Antibody replacements at the surface of a DUF4911 protein

The surface that this antibody Fv covers is largely helical, with an adjoining loop and short strand, and it mixes aromatic and aliphatic side chains with charged and polar ones. It belongs to a DUF4911 domain-containing protein from Veillonellaceae. All structures and effects on binding described here are computed, not measured.

Target sequence: MHEGEVYFQTERRYITYVVRILEGYEYLGVVTTSDPQLGIARVRATEDTKADVCAVLQSLAIPLQIAESPEDFVKKE

Starting antibody: VH: QVQLVQSGAEVKKPGSSVKVSCKASGGTFRNYAIHWVRQAPGQGLEWMGGIFPLIDDTDYNQRFKGRVTITADESTSTAYMELSSLRSEDTAVYYCARAPFYPDGVGGFAYWGQGTLVTVSS VL: DIVMTQTPLSLSVTPGQPASISCRSSQSLLLLNGVNSLHWYLQKPGQSPQLLIYFASRRASGVPDRFSGSGSGTDFTLKISRVEAEDVGVYYCMQNRQFPFTFGQGTKLEIK

In silico complex, binder last:
């Protein structure tokens, strides 16, 4: 099990926004890019910080999706 | 304590421009997006755009056809909205707003300025 | 653009009686993590809007528990279990699922 991984999808420029926000809360998690063309990134959090990461992402007032797996963002149609 | 204080009411002629300010206090200014929403007299709310100082970037409602420019000055913790080529239908109250930010995970716009009336008349 | 449609546009209620306001979106507001990007605001006469409900069903800080939100996807409801005089104003739903962010037309609540 990947300990508290959180995936998000947004416009590519907002990935940088998320990275810079989370750098201010460095104990919550570390962002790595998963698919820059599709705007998909991963936050490597812990079991204890996963919920806080989701709360930060949801509060940003930008269009953003959150999922537990990167495949969820490409499953449509 | 988050507080958004806007500049005072303005009366403008058609074809001119207006620049409304929104001074933010509480928290770190550059971390917060500032959005602008307007309301014509007796009418509903309309989102105009937002600025994200942390990445020095903006997004706009295309209904304004490039007439709106949103900027920020981190040294004064102030966001600005400039609307050019004013028309009578731009008469409205202009609000700045922002979402709260960690730790509560609240969505939407939890904090609003007091509003700035802009009247466009001949 | 996501169109937000509120019904009714006007509501007159005797104090102590319930009220219900509907908001429908032209596209689903349900995110992959099960959260709806739908928020409710109250604008009291002469005031700025204030957040009441976020993510369809969660009450903002300081909002009385007589206010509740429900719904998912494209259909959402705001309920007030017992209307009080201080509840007068215009209620708006808003989506921030995608740009441009859009509001419903508003529902004016009056006391009879």
């Amino acid at each position: 099990m990947h300990e508290g991984e959180v995936y998000f999808q947004t416009e590519r420029r907002y990935i940088t926004y998320v990275v810079r926000i989370l750098e201010g809360y460095e104990y919550l998690g570390v962002v790595t890019t998963s698919d820059p063309q599709l705007g998909i990134a991963r936050v490597r959090a812990t079991e204890d910080t996963k919920a806080d990461v989701c709360a930060v992402l949801q509060s940003l007032a930008i269009p953003l999706q959150i999922a537990e797996s990167p495949e969820d963002f490409v499953k449509k149609e | 304590q988050v507080q958004l204080v806007q500049s005072g009411a303005e009366v403008k002629k058609p074809g001119s421009s207006v620049k409304v300010s929104c001074k933010a206090s509480g928290g770190t200014f550059r971390n917060y997006a500032i959005h602008w929403v307007r309301q014509a007299p007796g009418q509903g709310l309309e989102w105009m755009g937002g600025i994200f100082p942390l990445i020095d970037d903006t997004d706009y409602n295309q209904r304004f056809k490039g007439r709106v420019t949103i900027t920020a000055d981190e040294s004064t913790s102030t966001a600005y909205m400039e609307l050019s080529s004013l028309r009578s239908e731009d008469t409205a109250v202009y609000y700045c707003a922002r979402a709260p930010f960690y730790p509560d995970g609240v969505g939407g716009f939890a904090y609003w300025g007091q509003g700035t009336l802009v009247t466009v008349s001949s | 653009d996501i169109v937000m449609t509120q019904t009714p546009l006007s509501l007159s209620v005797t104090p102590g009686q319930p009220a219900s306001i509907s908001c429908r979106s032209s596209q689903s507001l349900l995110l992959l993590n099960g959260v709806n990007s739908l928020h409710w605001y109250l604008q009291k006469p002469g005031q700025s809007p204030q957040l009441l409900i976020y993510f369809a069903s969660r009450r903002a800080s300081g909002v009385p528990d007589r206010f509740s939100g429900s719904g998912s996807g494209t259909d959402f409801t705001l309920k007030i279990s017992r209307v009080e005089a201080e509840d007068v104003g215009v209620y708006y739903c808003m989506q921030n699922r995608q740009f441009p962010f859009t509001f419903g037309q508003g529902t004016k609540l009056e006391i009879k």

Antibody residues are marked HC (heavy chain) or LC (light chain) and numbered sequentially along each chain; unmarked residues belong to the target. Each mutant is built on and compared with the baseline, the best design so far.

Mutant 1. The replacements are HC asparagine 31 to phenylalanine and LC phenylalanine 101 to alanine. The asparagine, in CDR-H1, makes a backbone hydrogen bond to target Tyr17, while the phenylalanine, in CDR-L3, rests on Ala61 and Pro63. The pair is computed to be strongly unfavorable. No reliable binding geometry emerges. Removing the ring from the target loop may be costly, but the two effects cannot be separated.

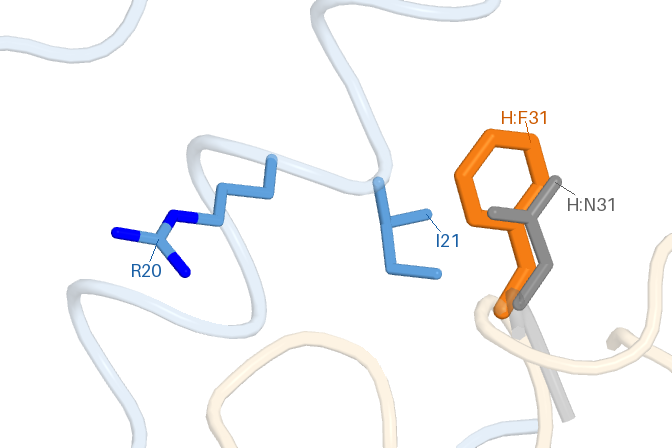
HC asparagine 31 to phenylalanine is overlaid on the baseline pose near Arg20 and Ile21, with the old side chain gray, the new one orange and target residues blue. Dashes in these pictures mark polar contacts in a single prediction; the description keeps to bonds found in a majority of the models.

Mutant 2. LC phenylalanine 99 to tyrosine alters a CDR-L3 ring lying against target Tyr14 and Pro63. The computed effect is strongly unfavorable, and the antibody's placement becomes uncertain. Since only a hydroxyl is added, this site may lack the room or the hydrogen-bond partner that the group needs.

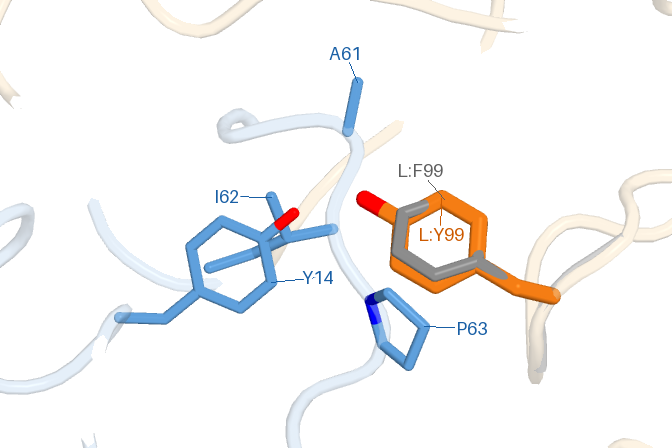
LC phenylalanine 99 to tyrosine is overlaid on the baseline pose beside target Tyr14, Ala61, Ile62 and Pro63.

Mutant 3. HC isoleucine 55 to valine accompanies LC asparagine 33 to threonine. The CDR-H2 isoleucine contacts target Tyr14, Thr16 and Tyr17; the CDR-L1 asparagine lies against Ile66, their backbones hydrogen-bonded. Together the replacements are computed to be highly unfavorable, leaving no dependable pose. A shorter hydrophobic side chain or new branching near the LC backbone could each be responsible.

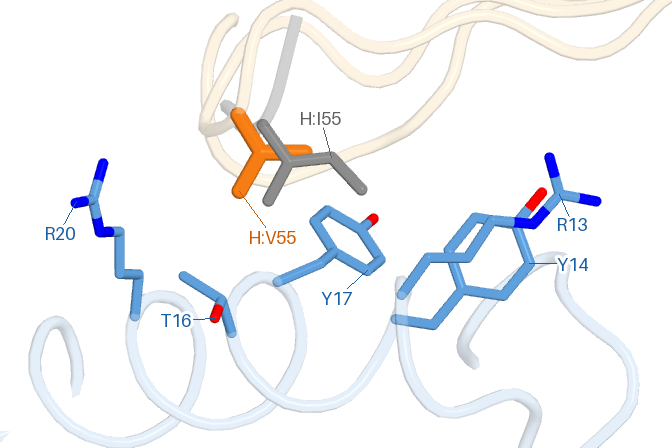
HC isoleucine 55 to valine is shown with target Arg13, Tyr14, Thr16, Tyr17 and Arg20.

Mutant 4. LC asparagine 33 to glycine removes the side chain that meets target Ile66. This alone is computed to be strongly unfavorable, and the new contacts cannot be assigned. Glycine can still form backbone hydrogen bonds, so lost side-chain packing or a looser loop is the likelier cause.

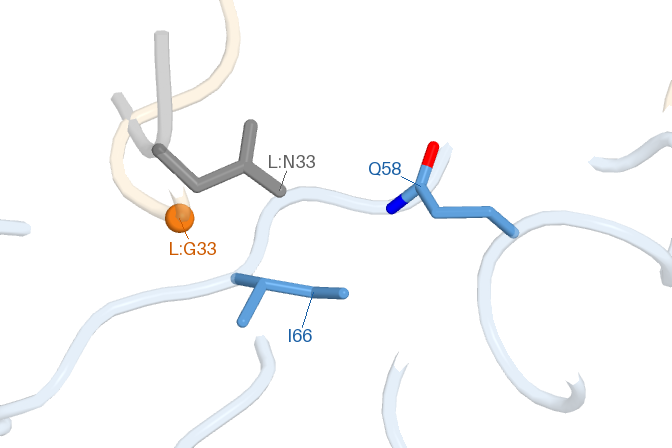
LC asparagine 33 to glycine appears beside target Gln58 and Ile66.

Mutant 5. HC histidine 35 to tyrosine is combined with HC aspartate 57 to asparagine. The CDR-H1 histidine touches target Ala61 and hydrogen-bonds to its backbone, and the CDR-H2 aspartate forms a salt bridge with Arg13. The result is computed to be unfavorable by a wide margin. Without a trustworthy structure, crowding at Ala61 and loss of the charge pair are both plausible.

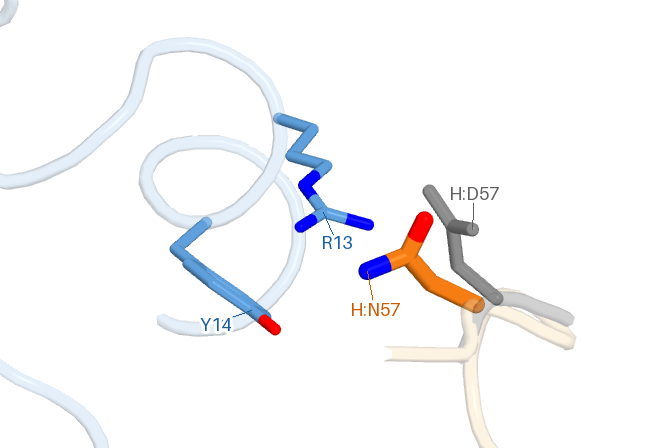
HC aspartate 57 to asparagine is overlaid on the baseline pose near target Arg13 and Tyr14.

Mutant 6. In CDR-L2, LC phenylalanine 55 to serine exchanges a ring resting on target Gln58 for a small polar group. A large unfavorable effect is computed, with no well-defined complex. Serine probably cannot cover the glutamine as a flat ring does.

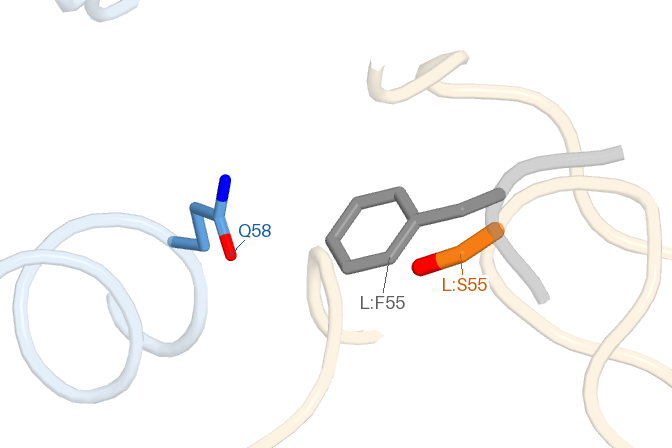
LC phenylalanine 55 to serine is shown with target Gln58.

Mutant 7. LC asparagine 33 to aspartate adds a charge beside target Ile66, and LC phenylalanine 101 to tryptophan enlarges the ring on Ala61 and Pro63. This combination is computed to be unfavorable. Its pose is too uncertain to read, though either the charge near a hydrophobic residue or the extra bulk might hurt.

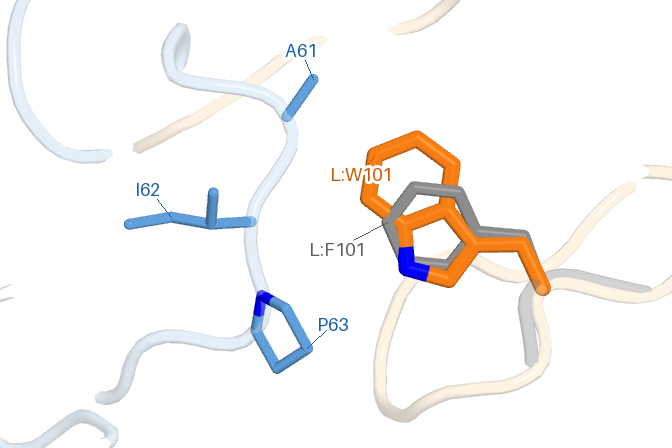
LC phenylalanine 101 to tryptophan is overlaid on the baseline pose at target Ala61, Ile62 and Pro63.

Mutant 8. LC leucine 31 to aspartate changes a CDR-L1 residue that leans on target Gln65. The replacement is computed to be unfavorable, so the starting antibody remains the baseline. No firm contacts can be described, but a short carboxylate presumably packs less well than leucine and is costlier to withdraw from water.

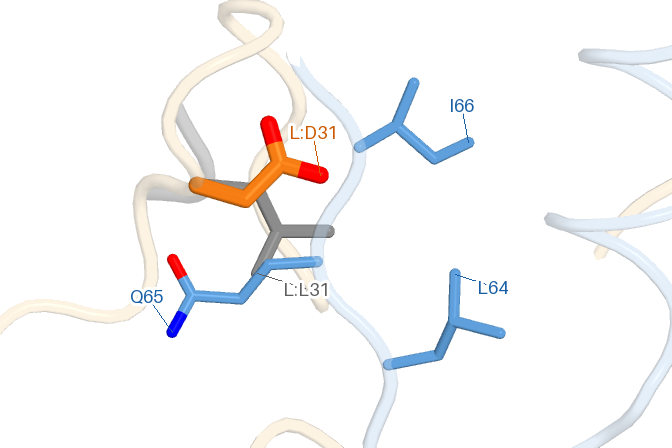
LC leucine 31 to aspartate appears with target Leu64, Gln65 and Ile66.

Mutant 9. HC alanine 99 to proline falls in CDR-H3, where the alanine only grazes target Ser59 and Ala61. It is computed to be favorable and enters the baseline. The proline settles against Ala61, while HC Tyr102 gains a backbone hydrogen bond to Tyr25 and contact with Ala55. Hydrogen bonds from HC His35 and LC Asn33 to the target backbone are lost. Closer packing and a stiffer loop may outweigh them.

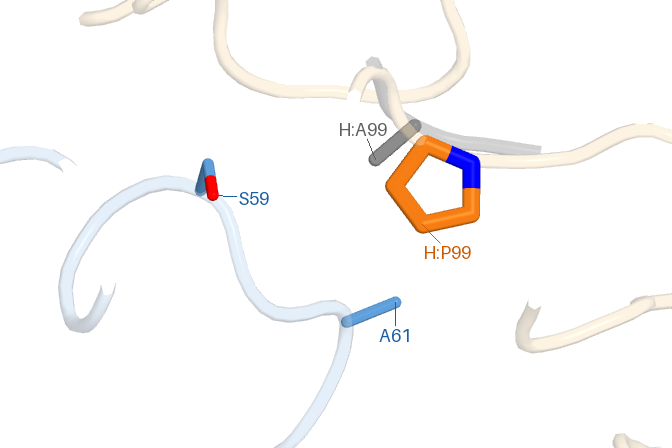
HC alanine 99 to proline is shown beside target Ser59 and Ala61.

Mutant 10. LC leucine 32 to isoleucine is paired with LC arginine 97 to lysine. The CDR-L1 leucine contacts target Gln65 and Phe73, with a backbone hydrogen bond to Gln65; the CDR-L3 arginine just brushes Pro63 and Gln65. The computed outcome is favorable, and both replacements are carried forward. Isoleucine keeps the old contacts and adds Asp72, while lysine stays peripheral. The branched side chain may fit better, although neither replacement is tested alone.

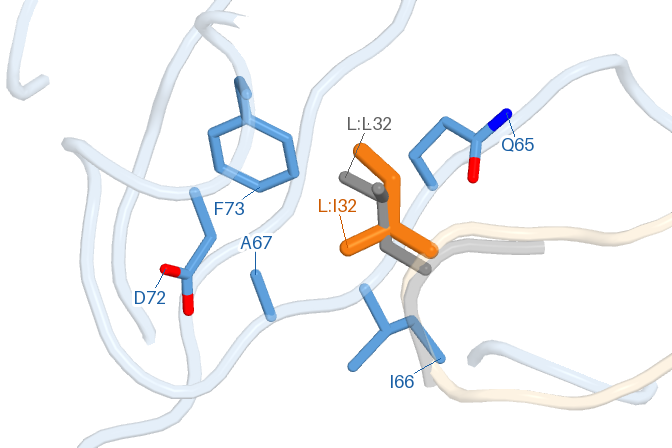
LC leucine 32 to isoleucine appears among target Gln65, Ile66, Ala67, Asp72 and Phe73.

Mutant 11. LC isoleucine 32 to arginine and LC asparagine 33 to tryptophan alter neighbors, the first touching target Gln65, Asp72 and Phe73 and the second Ile66. The mutant is computed to be strongly unfavorable and cannot be placed reliably on the target. Two large side chains may be more than this stretch of CDR-L1 can accommodate.

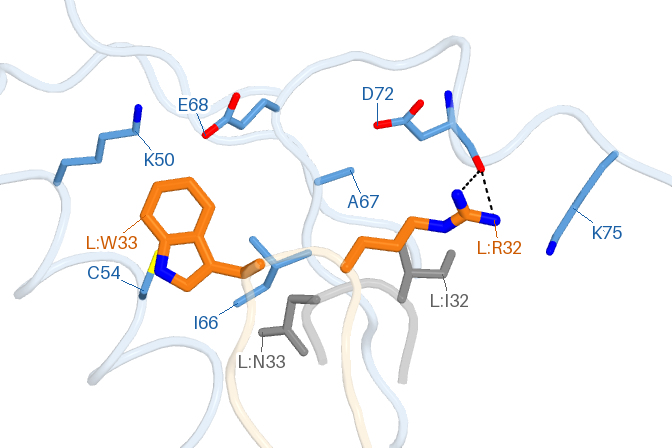
LC isoleucine 32 to arginine and LC asparagine 33 to tryptophan are shown with target residues including Ile66, Ala67, Glu68 and Asp72.

Mutant 12. HC glycine 105 to threonine and HC glycine 107 to proline both lie in CDR-H3. The first glycine skims target Ser59, and the second has no persistent contact. Computed to be favorable, the pair joins the baseline. Threonine sits against Ala55 and Val56, while proline lightly meets Gln58 and Ser59. HC His35 recovers its hydrogen bond to Ala61, HC Tyr102 trades contact with Ala55 for Leu28, and LC Phe101 reaches Ile62, though HC Val106 loses a backbone hydrogen bond with Ser59. Added packing and reduced flexibility could both contribute.

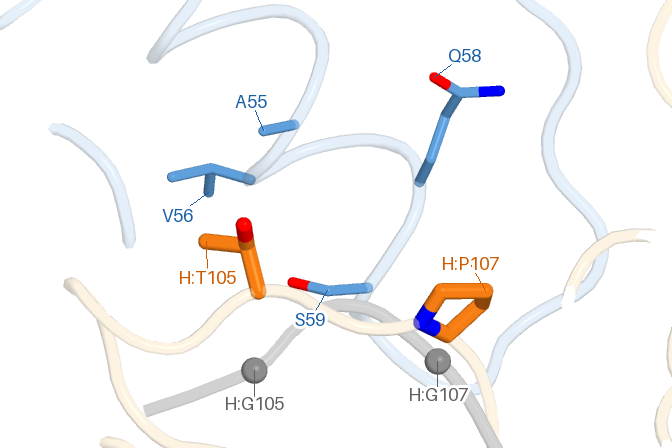
HC glycine 105 to threonine and HC glycine 107 to proline appear with target Ala55, Val56, Gln58 and Ser59.

Mutant 13. HC threonine 105 to tyrosine changes the residue on target Ala55 and Val56, while LC isoleucine 32 to leucine changes the one on Gln65, Asp72 and Phe73. Their joint effect is computed to be unfavorable. Tyrosine retains the threonine's partners, but leucine misses Asp72, and HC Tyr102 loses Leu28 and Asp52, including its hydrogen bond to the latter. The new ring may displace HC Tyr102, though the leucine could share the cost.

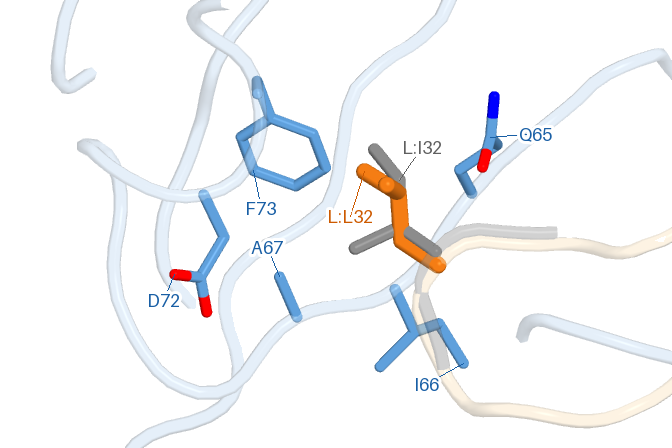
LC isoleucine 32 to leucine is shown among target Gln65, Ile66, Ala67, Asp72 and Phe73.

Mutant 14. HC threonine 105 to glycine comes with HC valine 106 to asparagine. The threonine covers target Ala55 and Val56, and the valine scarcely reaches Ser59. An unfavorable change is computed. Both new residues make only glancing contacts, and HC Tyr102 loses its backbone hydrogen bond to Tyr25, although HC Asn31 regains one to Tyr17. Lost threonine packing is a reasonable explanation, but the asparagine may also matter.

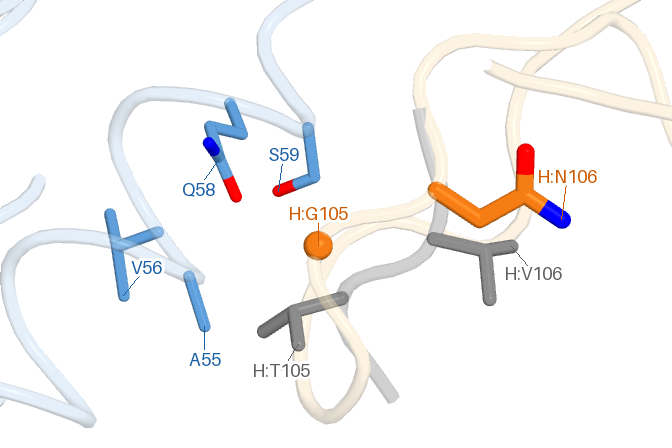
HC threonine 105 to glycine and HC valine 106 to asparagine appear beside target Ala55, Val56, Gln58 and Ser59.

Mutant 15. HC phenylalanine 52 to methionine is combined with LC phenylalanine 101 to tyrosine. The first ring, in CDR-H2, contacts target Tyr14, Tyr17 and Ile62; the second covers Ala61, Ile62 and Pro63. This mutant is computed to be strongly unfavorable. Methionine keeps the same partners, whereas tyrosine exchanges packing for hydrogen bonds to the Ala61 and Ile62 backbone. Among other shifts, HC Ile55 leaves Tyr14 and HC Thr58 loses its backbone hydrogen bond to Arg13. The new polar contacts apparently do not repay these losses, though neither replacement can be singled out.

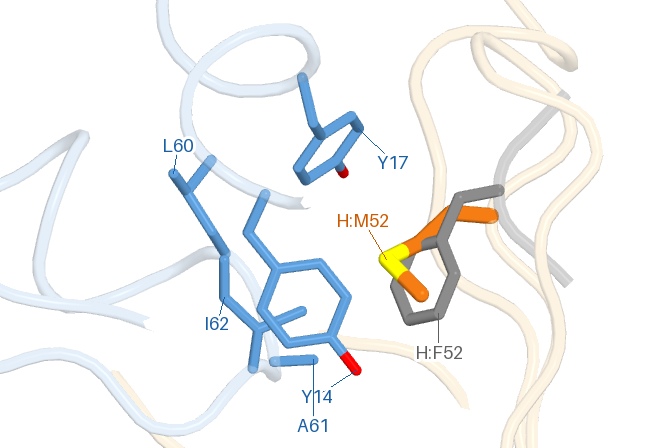
HC phenylalanine 52 to methionine is shown with target Tyr14, Tyr17, Leu60, Ala61 and Ile62.

The best design is mutant 12, computed to be far more favorable than the start. It carries HC Pro99, HC Thr105, HC Pro107, LC Ile32 and LC Lys97, and its interface is predicted with confidence.

Final antibody: VH: QVQLVQSGAEVKKPGSSVKVSCKASGGTFRNYAIHWVRQAPGQGLEWMGGIFPLIDDTDYNQRFKGRVTITADESTSTAYMELSSLRSEDTAVYYCARPPFYPDTVPGFAYWGQGTLVTVSS VL: DIVMTQTPLSLSVTPGQPASISCRSSQSLLLINGVNSLHWYLQKPGQSPQLLIYFASRRASGVPDRFSGSGSGTDFTLKISRVEAEDVGVYYCMQNKQFPFTFGQGTKLEIK

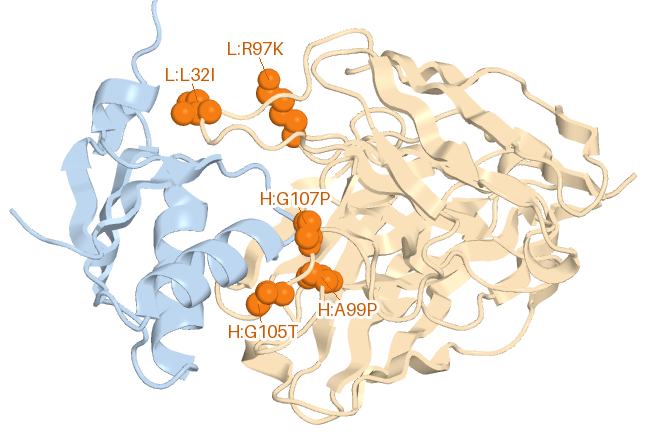
The final complex shows the target in pale blue and the antibody in pale orange, with side chains that differ from the start as orange spheres.

Against this target, the predictions favor hydrophobic cover around Tyr14 and Tyr17 from HC Phe52, HC Leu54 and HC Ile55, with acidic HC Asp57 and HC Asp59 beside Arg13. The loop from Ala61 to Pro63 is best met by LC Phe99 and LC Phe101, alongside HC His35 and HC Pro99. In CDR-H3, they favor prolines and a compact threonine on Ala55 and Val56, leaving HC Tyr102 room to reach Tyr25, Leu28 and Asp52. Along the strand, they favor aliphatic LC Leu31 and LC Ile32 followed by LC Asn33, with aromatic LC Phe55 on the neighboring helix at Gln58. They argue against adding hydroxyls to the CDR-L3 rings, trimming side chains that pack, and putting charge or bulk into these CDR-L1 positions. The evidence is most direct at HC position 99 and LC positions 31, 33, 55 and 99, where replacements are tested alone.